Student: Which surface does this minibinder cover? The target is a putative restriction endonuclease domain-containing protein from Anaerolineae.

Target sequence: MFHTVERHSLEAFEKVISLPENVDKRFEYIAGEICEVPSNPLASQIAMLIGAMLTIFVRQHRLGHVTGSDSGYMVGGDRYAPDVAFISIEKHPDTLPYNIGYLPMPPDLAVEVVSPSDEPRQRSIKITNYLAAGTVVWMVYPLARELEVHAQGQRVRIYGVEDTLEGGDLLPGFEMAIKDIFPTDSEAAGA

Starting binder: SDDDLTEDEKLGLAALEAFENGEAVEFMREKLGADLDDEDAFRAAVVEAVELMELAQRVRRRR

Predicted structure:
Amino acid sequence: MFHTVERHSLEAFEKVISLPENVDKRFEYIAGEICEVPSNPLASQIAMLIGAMLTIFVRQHRLGHVTGSDSGYMVGGDRYAPDVAFISIEKHPDTLPYNIGYLPMPPDLAVEVVSPSDEPRQRSIKITNYLAAGTVVWMVYPLARELEVHAQGQRVRIYGVEDTLEGGDLLPGFEMAIKDIFPTDSEAAGA
Amino acid sequence: SDDDLTEDEKLGLAALEAFENGEAVEFMREKLGADLDDEDAFRAAVVEAVELMELAQRVRRRR
Repeated sequence: MFHTVERHSLEAFEKVISLPENVDKRFEYIAGEICEVPSNPLASQIAMLIGAMLTIFVRQHRLGHVTGSDSGYMVGGDRYAPDVAFISIEKHPDTLPYNIGYLPMPPDLAVEVVSPSDEPRQRSIKITNYLAAGTVVWMVYPLARELEVHAQGQRVRIYGVEDTLEGGDLLPGFEMAIKDIFPTDSEAAGA
Repeated sequence: SDDDLTEDEKLGLAALEAFENGEAVEFMREKLGADLDDEDAFRAAVVEAVELMELAQRVRRRR
């Protein structure tokens, strides 16, 4: 089966996602390509662990909103659905809207969990566009058990299972032990 | 060696370094001449920068 690369207008993207047969699907618009968001149980589990830690902290400190993979965002001319996102209260002081699929602003933080179907080219495009929009990106690599932090004007930082990620100016006082976002085989085995 | 690098390969290594430093937008403005206020030109520049990064990654694998 051949993969054909087509470039579509944003208008074409909006038509595709509005089709009745697509009502239960999530799409991204990546530099003219229309991409359905793939299913992945491990990526979903990791995203849920990160999302839970973020949600608890963000609500406790009244910092804004945390969303999962079903929330889209307008990032420059592209449309993304990050696995987890944070939007500060300063960007969005009101409750999130009920009747739209793509928030008309970039998030302050996007968490992207890599899956086997991810194309490195598309991943680089997304990171570039996120950073251009002022979004901090956490790229999570399930097999390597690593997290990369990408931020405009900063060298990429790589965290492994022995490290703790700190929220910095984005999430003051937030801490997340990297080992806690991945399943542990030895604990599950009951050694 | 560096003496064998094409101009695109040299530009690609610069693109990759800029990306790793969170400076891809600066690279696009300064090295690709991207007009950040023109959405179509900006989108094209992002694609070009990423293609250059891919070229640079192939150069690194040869070394």

Tutor: It covers the target helix running through Arg121, Ile125, Thr128 and Ala132, the stretch from His150 to Val156, and a patch around Ala31. All structures and outcomes here are computed, with no experimental check. Each variant is compared with the baseline, the best design so far.

Student: What comes of p.Glu17Pro, p.Phe19Leu and p.Val25Leu together?

Tutor: Glu17 pairs with target Arg155, Phe19 rests against target Ser124, Ile127 and His150, and Val25 meets target Ala132. Predicted binding is much weaker, and no reliable placement emerges. Proline may disturb the first helix, but no replacement can be blamed individually.

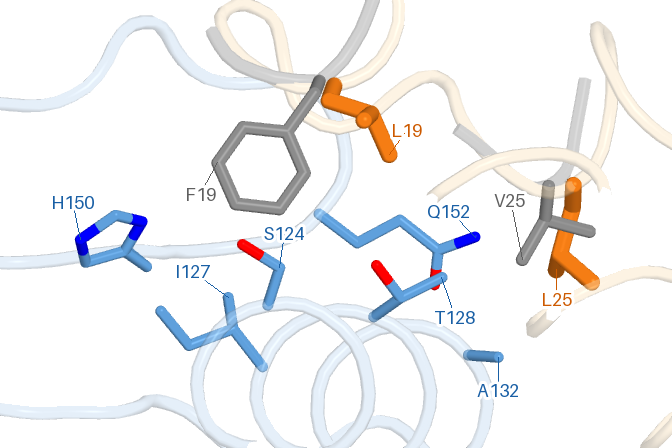
Replacements p.Phe19Leu and p.Val25Leu near target Ser124, Ile127, Ala132 and His150, with old side chains gray, new ones orange and target residues blue. Here and below, any dashes link polar atoms that lie close in one sampled model; some don't hold up in repeat predictions, and the text doesn't count them.

Student: And p.Val47Leu, in the third helix?

Tutor: Val47 only grazes target Ala31 and Arg121. The variant is a better predicted binder and becomes the baseline. Leu47 reaches target Arg7, Ala31 and Ile125, while binder Met28 gains contact with target Thr128. The longer hydrophobic side chain probably fills space that valine leaves empty.

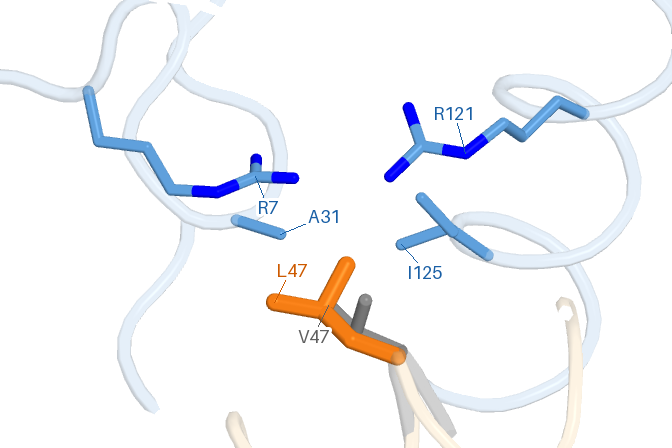
Replacement p.Val47Leu with target Arg7, Ala31, Arg121 and Ile125.

Student: What about p.Glu39Asp, p.Leu47Ala and p.Glu54Met?

Tutor: Glu39 skims target Gly76 and Gly77, Leu47 has the contacts just described, and Glu54 lies against target Arg121. The calculation strongly disfavors this set. Met54 still meets Arg121, but Asp39 and Ala47 make no lasting contact. Losing leucine's bulk is one plausible cause.

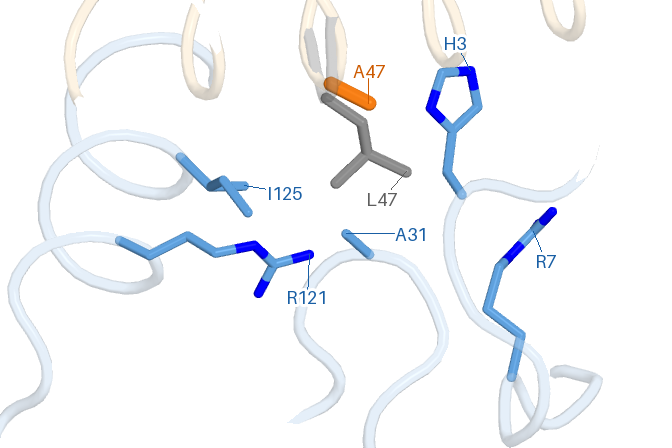
Replacement p.Leu47Ala with target Arg7, Ala31 and Ile125.

Student: How does p.Val25Leu fare alone?

Tutor: Val25, in the second helix, sits against target Ala132. This is a much poorer predicted binder. Leucine keeps that contact, but binder Phe19 leaves target Ser124, and binder Glu17 and Glu20 lose their salt bridges to target Arg155. The extra bulk may displace the first helix.

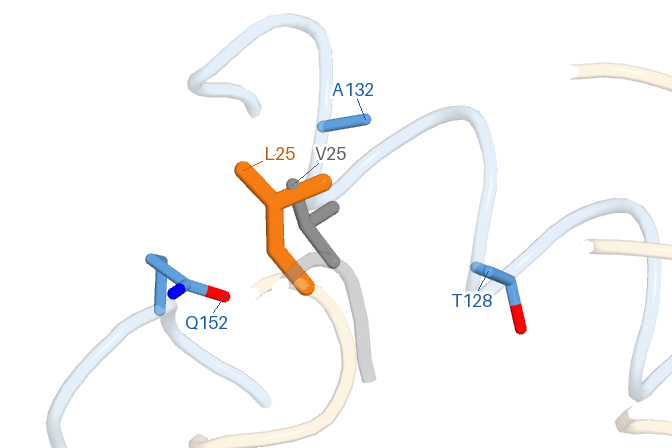
Replacement p.Val25Leu with target Thr128, Ala132 and Gln152.

Student: And p.Glu54Tyr?

Tutor: Glu54 lies against target Arg121. The replacement is expected to hurt considerably. Tyrosine touches target Pro120 and Arg121 and hydrogen-bonds to the Pro120 backbone, while binder Met28 leaves target Thr128. The new bond apparently cannot replace a negative charge beside arginine.

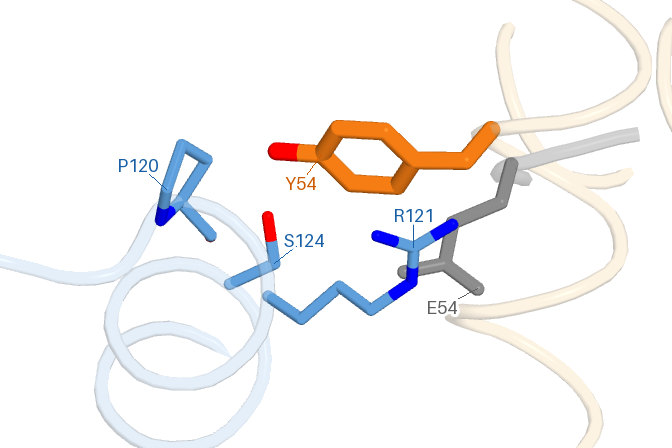
Replacement p.Glu54Tyr with target Pro120, Arg121 and Ser124.

Student: What does p.Arg43Phe do?

Tutor: Arg43 hydrogen-bonds to target Tyr29 and leans on target Ala31. Predicted binding is far weaker, with no dependable binding arrangement. Phenylalanine's ring cannot make that hydrogen bond, which may be the reason.

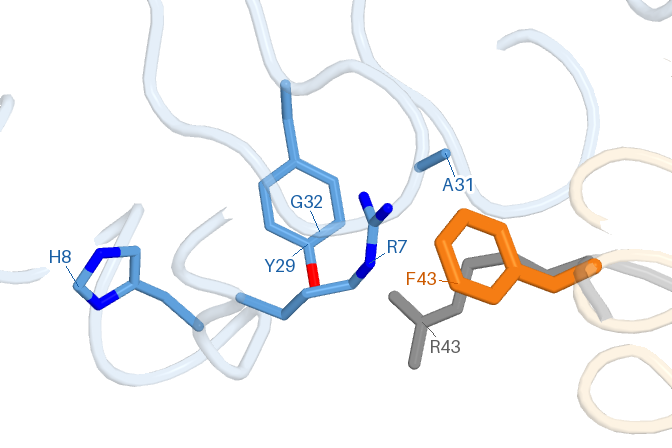
Replacement p.Arg43Phe, laid onto the baseline's pose, with target Arg7, Tyr29 and Ala31.

Student: And p.Leu47Phe?

Tutor: Leu47 spans target Arg7, Ala31 and Ile125. The change is predicted to weaken binding greatly. Of those partners, phenylalanine retains only Arg7. Binder Asp and Glu side chains can pair with arginine, and Glu51 does gain a salt bridge to target Arg121, but the rigid ring seems to fit poorly where leucine sits.

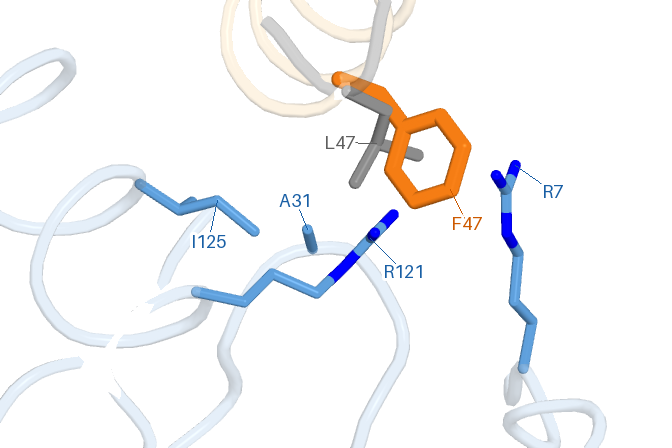
Replacement p.Leu47Phe with target Arg7, Ala31 and Ile125.

Student: Suppose we combine p.Phe42Arg, p.Arg43Tyr and p.Glu51Lys?

Tutor: Phe42 covers target Ala132, Arg43 meets target Tyr29 and Ala31, and Glu51 has no stable partner. The combination is heavily disfavored by the calculation. Arg42 stays at Ala132, Lys51 finds no partner, and Tyr43 hydrogen-bonds to target Asp78 and the Ala31 backbone. The Tyr29 bond and the salt bridges to target Arg155 disappear, so the binder may have shifted.

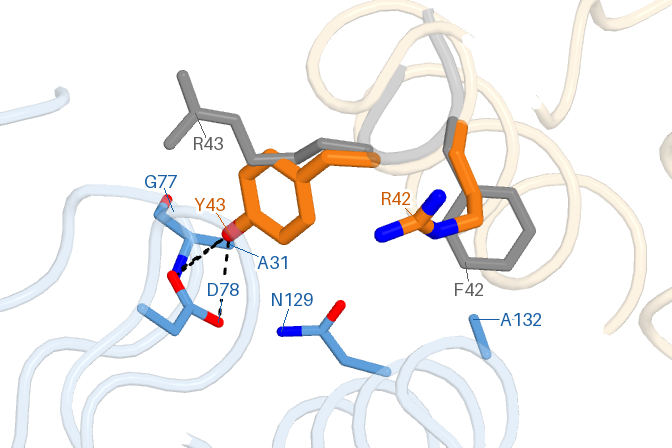
Replacements p.Arg43Tyr and p.Phe42Arg, with the old binder laid onto the new pose, near target Ala31, Asp78, Asn129 and Ala132.

Student: What about p.Val25Ile?

Tutor: Val25 contacts target Ala132. Isoleucine makes a far poorer predicted binder. It adds target Leu131, but binder Asn21 loses its backbone hydrogen bond to target Gln154, and the Arg155 salt bridges go. As with leucine, the site seems to have little room for anything beyond valine.

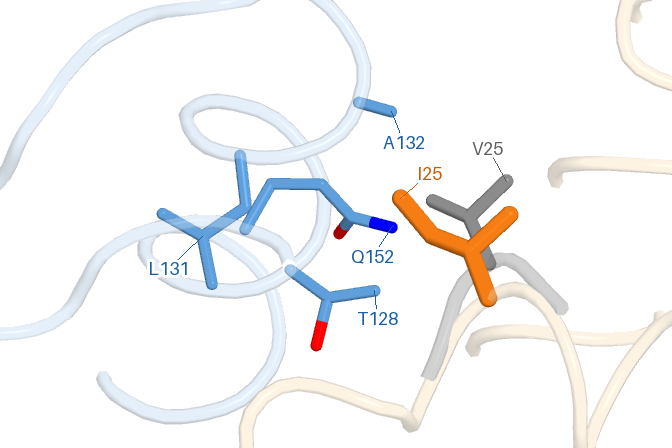
Replacement p.Val25Ile with target Thr128, Leu131 and Ala132.

Student: And p.Phe19Met?

Tutor: Phe19 lies against target Ser124, Ile127 and His150. This is expected to hurt badly. Methionine only brushes the area and loses His150, suggesting that a flexible chain cannot stand in for the broad aromatic ring.

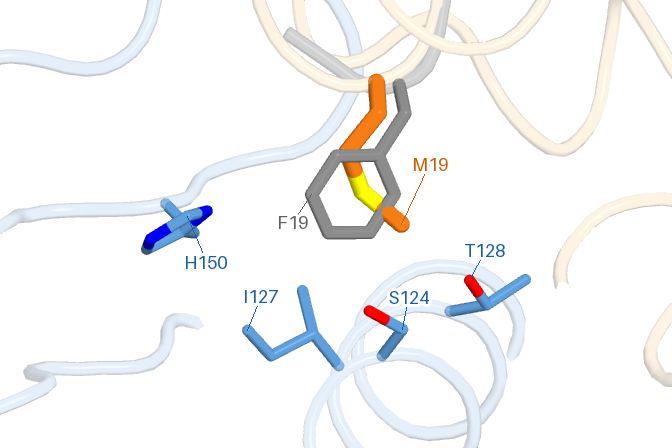
Replacement p.Phe19Met with target Ser124, Ile127 and His150.

Student: How do p.Glu20Gln, p.Val25Tyr and p.Leu47Arg fare together?

Tutor: Glu20 pairs with target Arg155 and bonds backbone to backbone with target Val156. Val25 meets target Ala132, and Leu47 meets target Arg7, Ala31 and Ile125. Predicted binding is much weaker, and the binder's position becomes uncertain. Crowding at 25 and a positive charge near the target's arginines could both contribute.

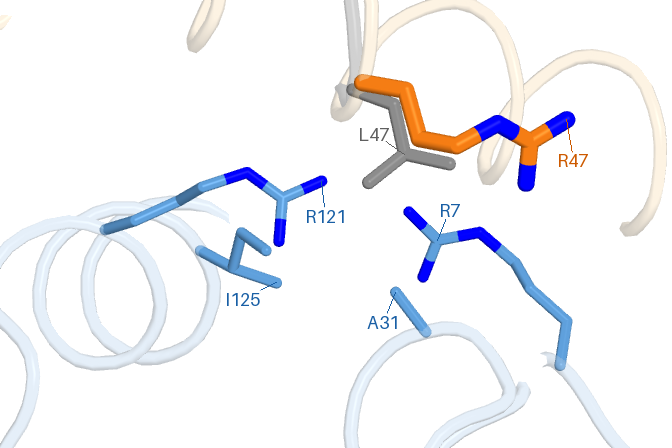
Replacement p.Leu47Arg, laid onto the baseline's pose, with target Arg7, Arg121 and Ile125.

Student: And p.Phe19Gln, p.Ala24Gln and p.Leu47Met?

Tutor: Phe19 and Leu47 have those same partners, while Ala24 hardly reaches target Thr128. The calculation disfavors this variant. Gln19 hydrogen-bonds to target Ser124 and Gln24 rests on Thr128, but Met47 keeps only target Ile125, and binder Arg43 comes close to the like-charged target Arg7. Lost hydrophobic packing may outweigh the gains.

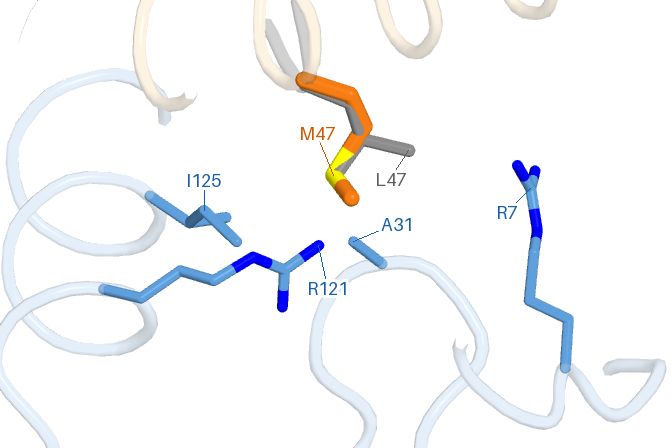
Replacement p.Leu47Met with target Arg7, Ala31 and Ile125.

Student: What does p.Ala24Ile do?

Tutor: Ala24 makes only marginal contact with target Thr128. The replacement is predicted to strengthen binding and joins Leu47 in the baseline. Isoleucine settles against Thr128, and binder Val25 gains target Leu131, probably tightening the hydrophobic interface. The Arg155 salt bridges and binder Phe19's contact with target Ser124 vanish here too, so those losses alone cannot explain the earlier setbacks.

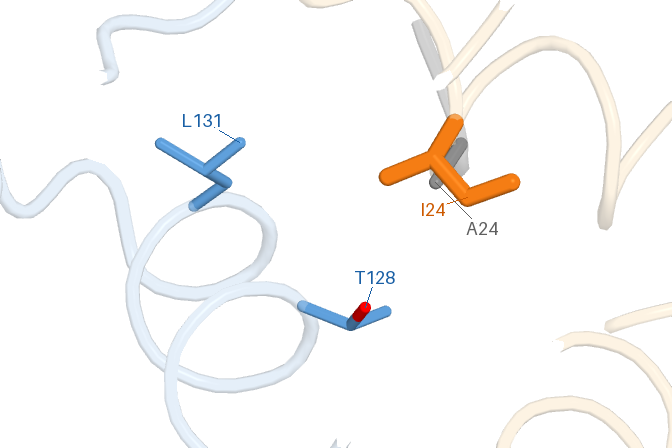
Replacement p.Ala24Ile with target Thr128 and Leu131.

Student: What about p.Ser1Met, p.Asn21Asp and p.Leu47Val?

Tutor: Ser1 has no lasting contact, Asn21 hydrogen-bonds to target Arg155, and Leu47 now touches target Ala31 and Ile125. This is a poorer predicted binder. Met1 stays free and Asp21 forms a salt bridge with Arg155, but Val47 loses Ile125. The earlier comparison of valine and leucine makes position 47 the likely cause.

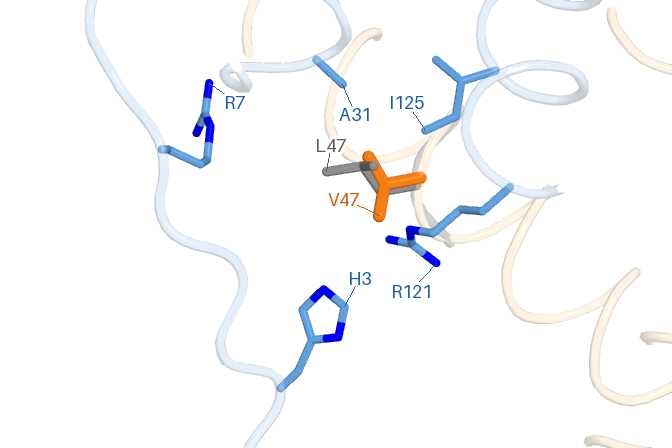
Replacement p.Leu47Val with target Ala31, Arg121 and Ile125.

Student: And p.Glu39Pro, p.Phe42Trp and p.Glu51Asp?

Tutor: Glu39 grazes target Gly76 and Gly77, Phe42 covers target Ala132, and Glu51 just reaches target Arg121. The calculation favors this set, and all three enter the baseline. Trp42 keeps Ala132 and hydrogen-bonds to target Asn129, while Asp51 forms a salt bridge with Arg121. Pro39 has no regular partner but might steady the helix's start. Their contributions cannot be separated.

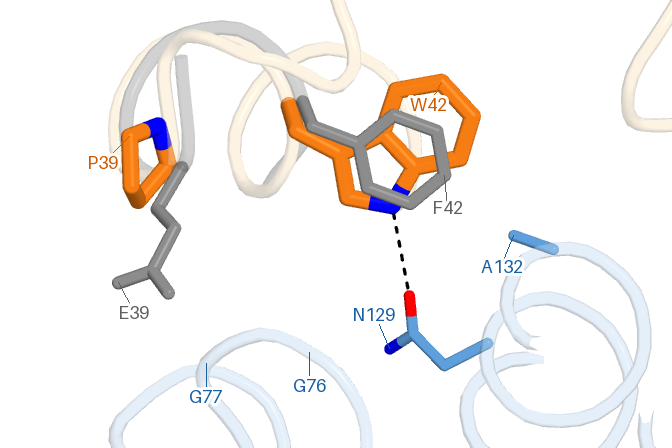
Replacements p.Phe42Trp and p.Glu39Pro with target Gly76, Gly77, Asn129 and Ala132.

Student: What comes of p.Glu20Ala, p.Arg43Phe and p.Arg58Phe?

Tutor: Glu20 bonds through its backbone to target Val156, Arg43 meets target Tyr29 and Ala31, and Arg58 has no consistent contact. Predicted binding is weaker. Ala20 keeps the backbone bond and Phe58 stays free. Phe43 touches target Arg7 and Ala31 but loses the Tyr29 bond, and binder Leu47 leaves target Arg7 and Ile125. Given its earlier showing alone, Phe43 is the main suspect.

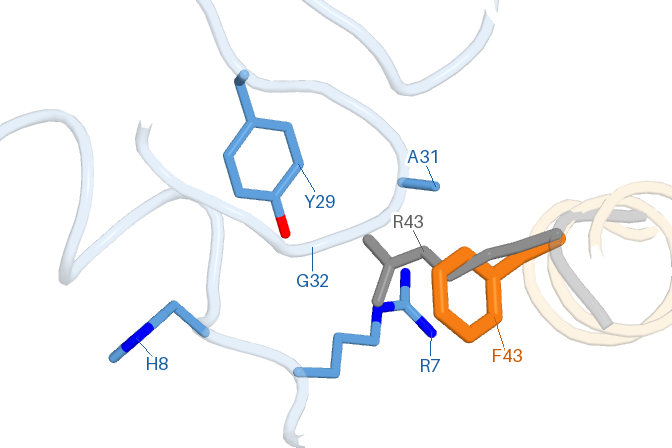
Replacement p.Arg43Phe with target Arg7, Tyr29 and Ala31.

Student: And p.Glu20Ala, p.Asn21Asp and p.Arg58Asn?

Tutor: Glu20's backbone holds target Val156, Asn21 hydrogen-bonds to target Arg155, and Arg58 is free. Predicted binding is essentially unchanged, so the baseline stays. The backbone bond survives, Asp21 pairs with Arg155, and Asn58 finds no partner. An exposed salt bridge may offer little over the hydrogen bond it replaces.

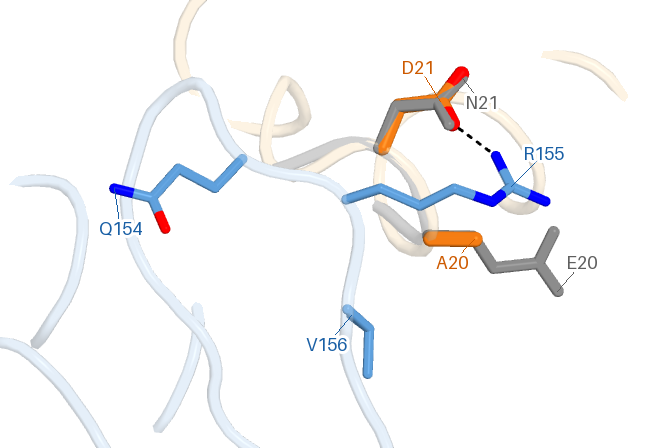
Replacements p.Glu20Ala and p.Asn21Asp with target Gln154, Arg155 and Val156.

Student: Which design comes out best overall?

Tutor: The one carrying p.Ala24Ile, p.Glu39Pro, p.Phe42Trp, p.Val47Leu and p.Glu51Asp. It is a far better predicted binder than the start, with a confidently modelled interface.

Final binder: SDDDLTEDEKLGLAALEAFENGEIVEFMREKLGADLDDPDAWRAAVLEAVDLMELAQRVRRRR

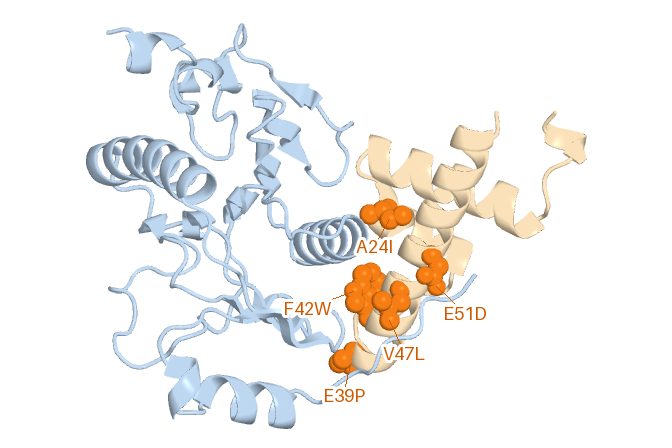
The final complex, with the target pale blue, the binder pale orange and side chains that differ from the start as orange spheres.

Student: So what does this target want from a binder?

Tutor: The predictions favor closely fitted hydrophobic side chains along the target helix: Phe19 against Ile127 and nearby His150, Ile24 and Met28 on Thr128, Val25 at Leu131 and Ala132, and Val46, Leu47 and Val50 around Ile125.

They also favor polar partners around that core: binder Arg43 for target Tyr29, acids at 51 and 54 for target Arg121, and Trp42 for target Asn129, though Trp42 and Asp51 are supported only as part of a set. Binder residues 20 and 22 hold the target's Gly153 to Val156 stretch through backbone bonds, while salt bridges to Arg155 appear dispensable.

They argue against enlarging Val25, giving up the ring at 19, putting aromatics at 43 or 54, and moving away from leucine at 47.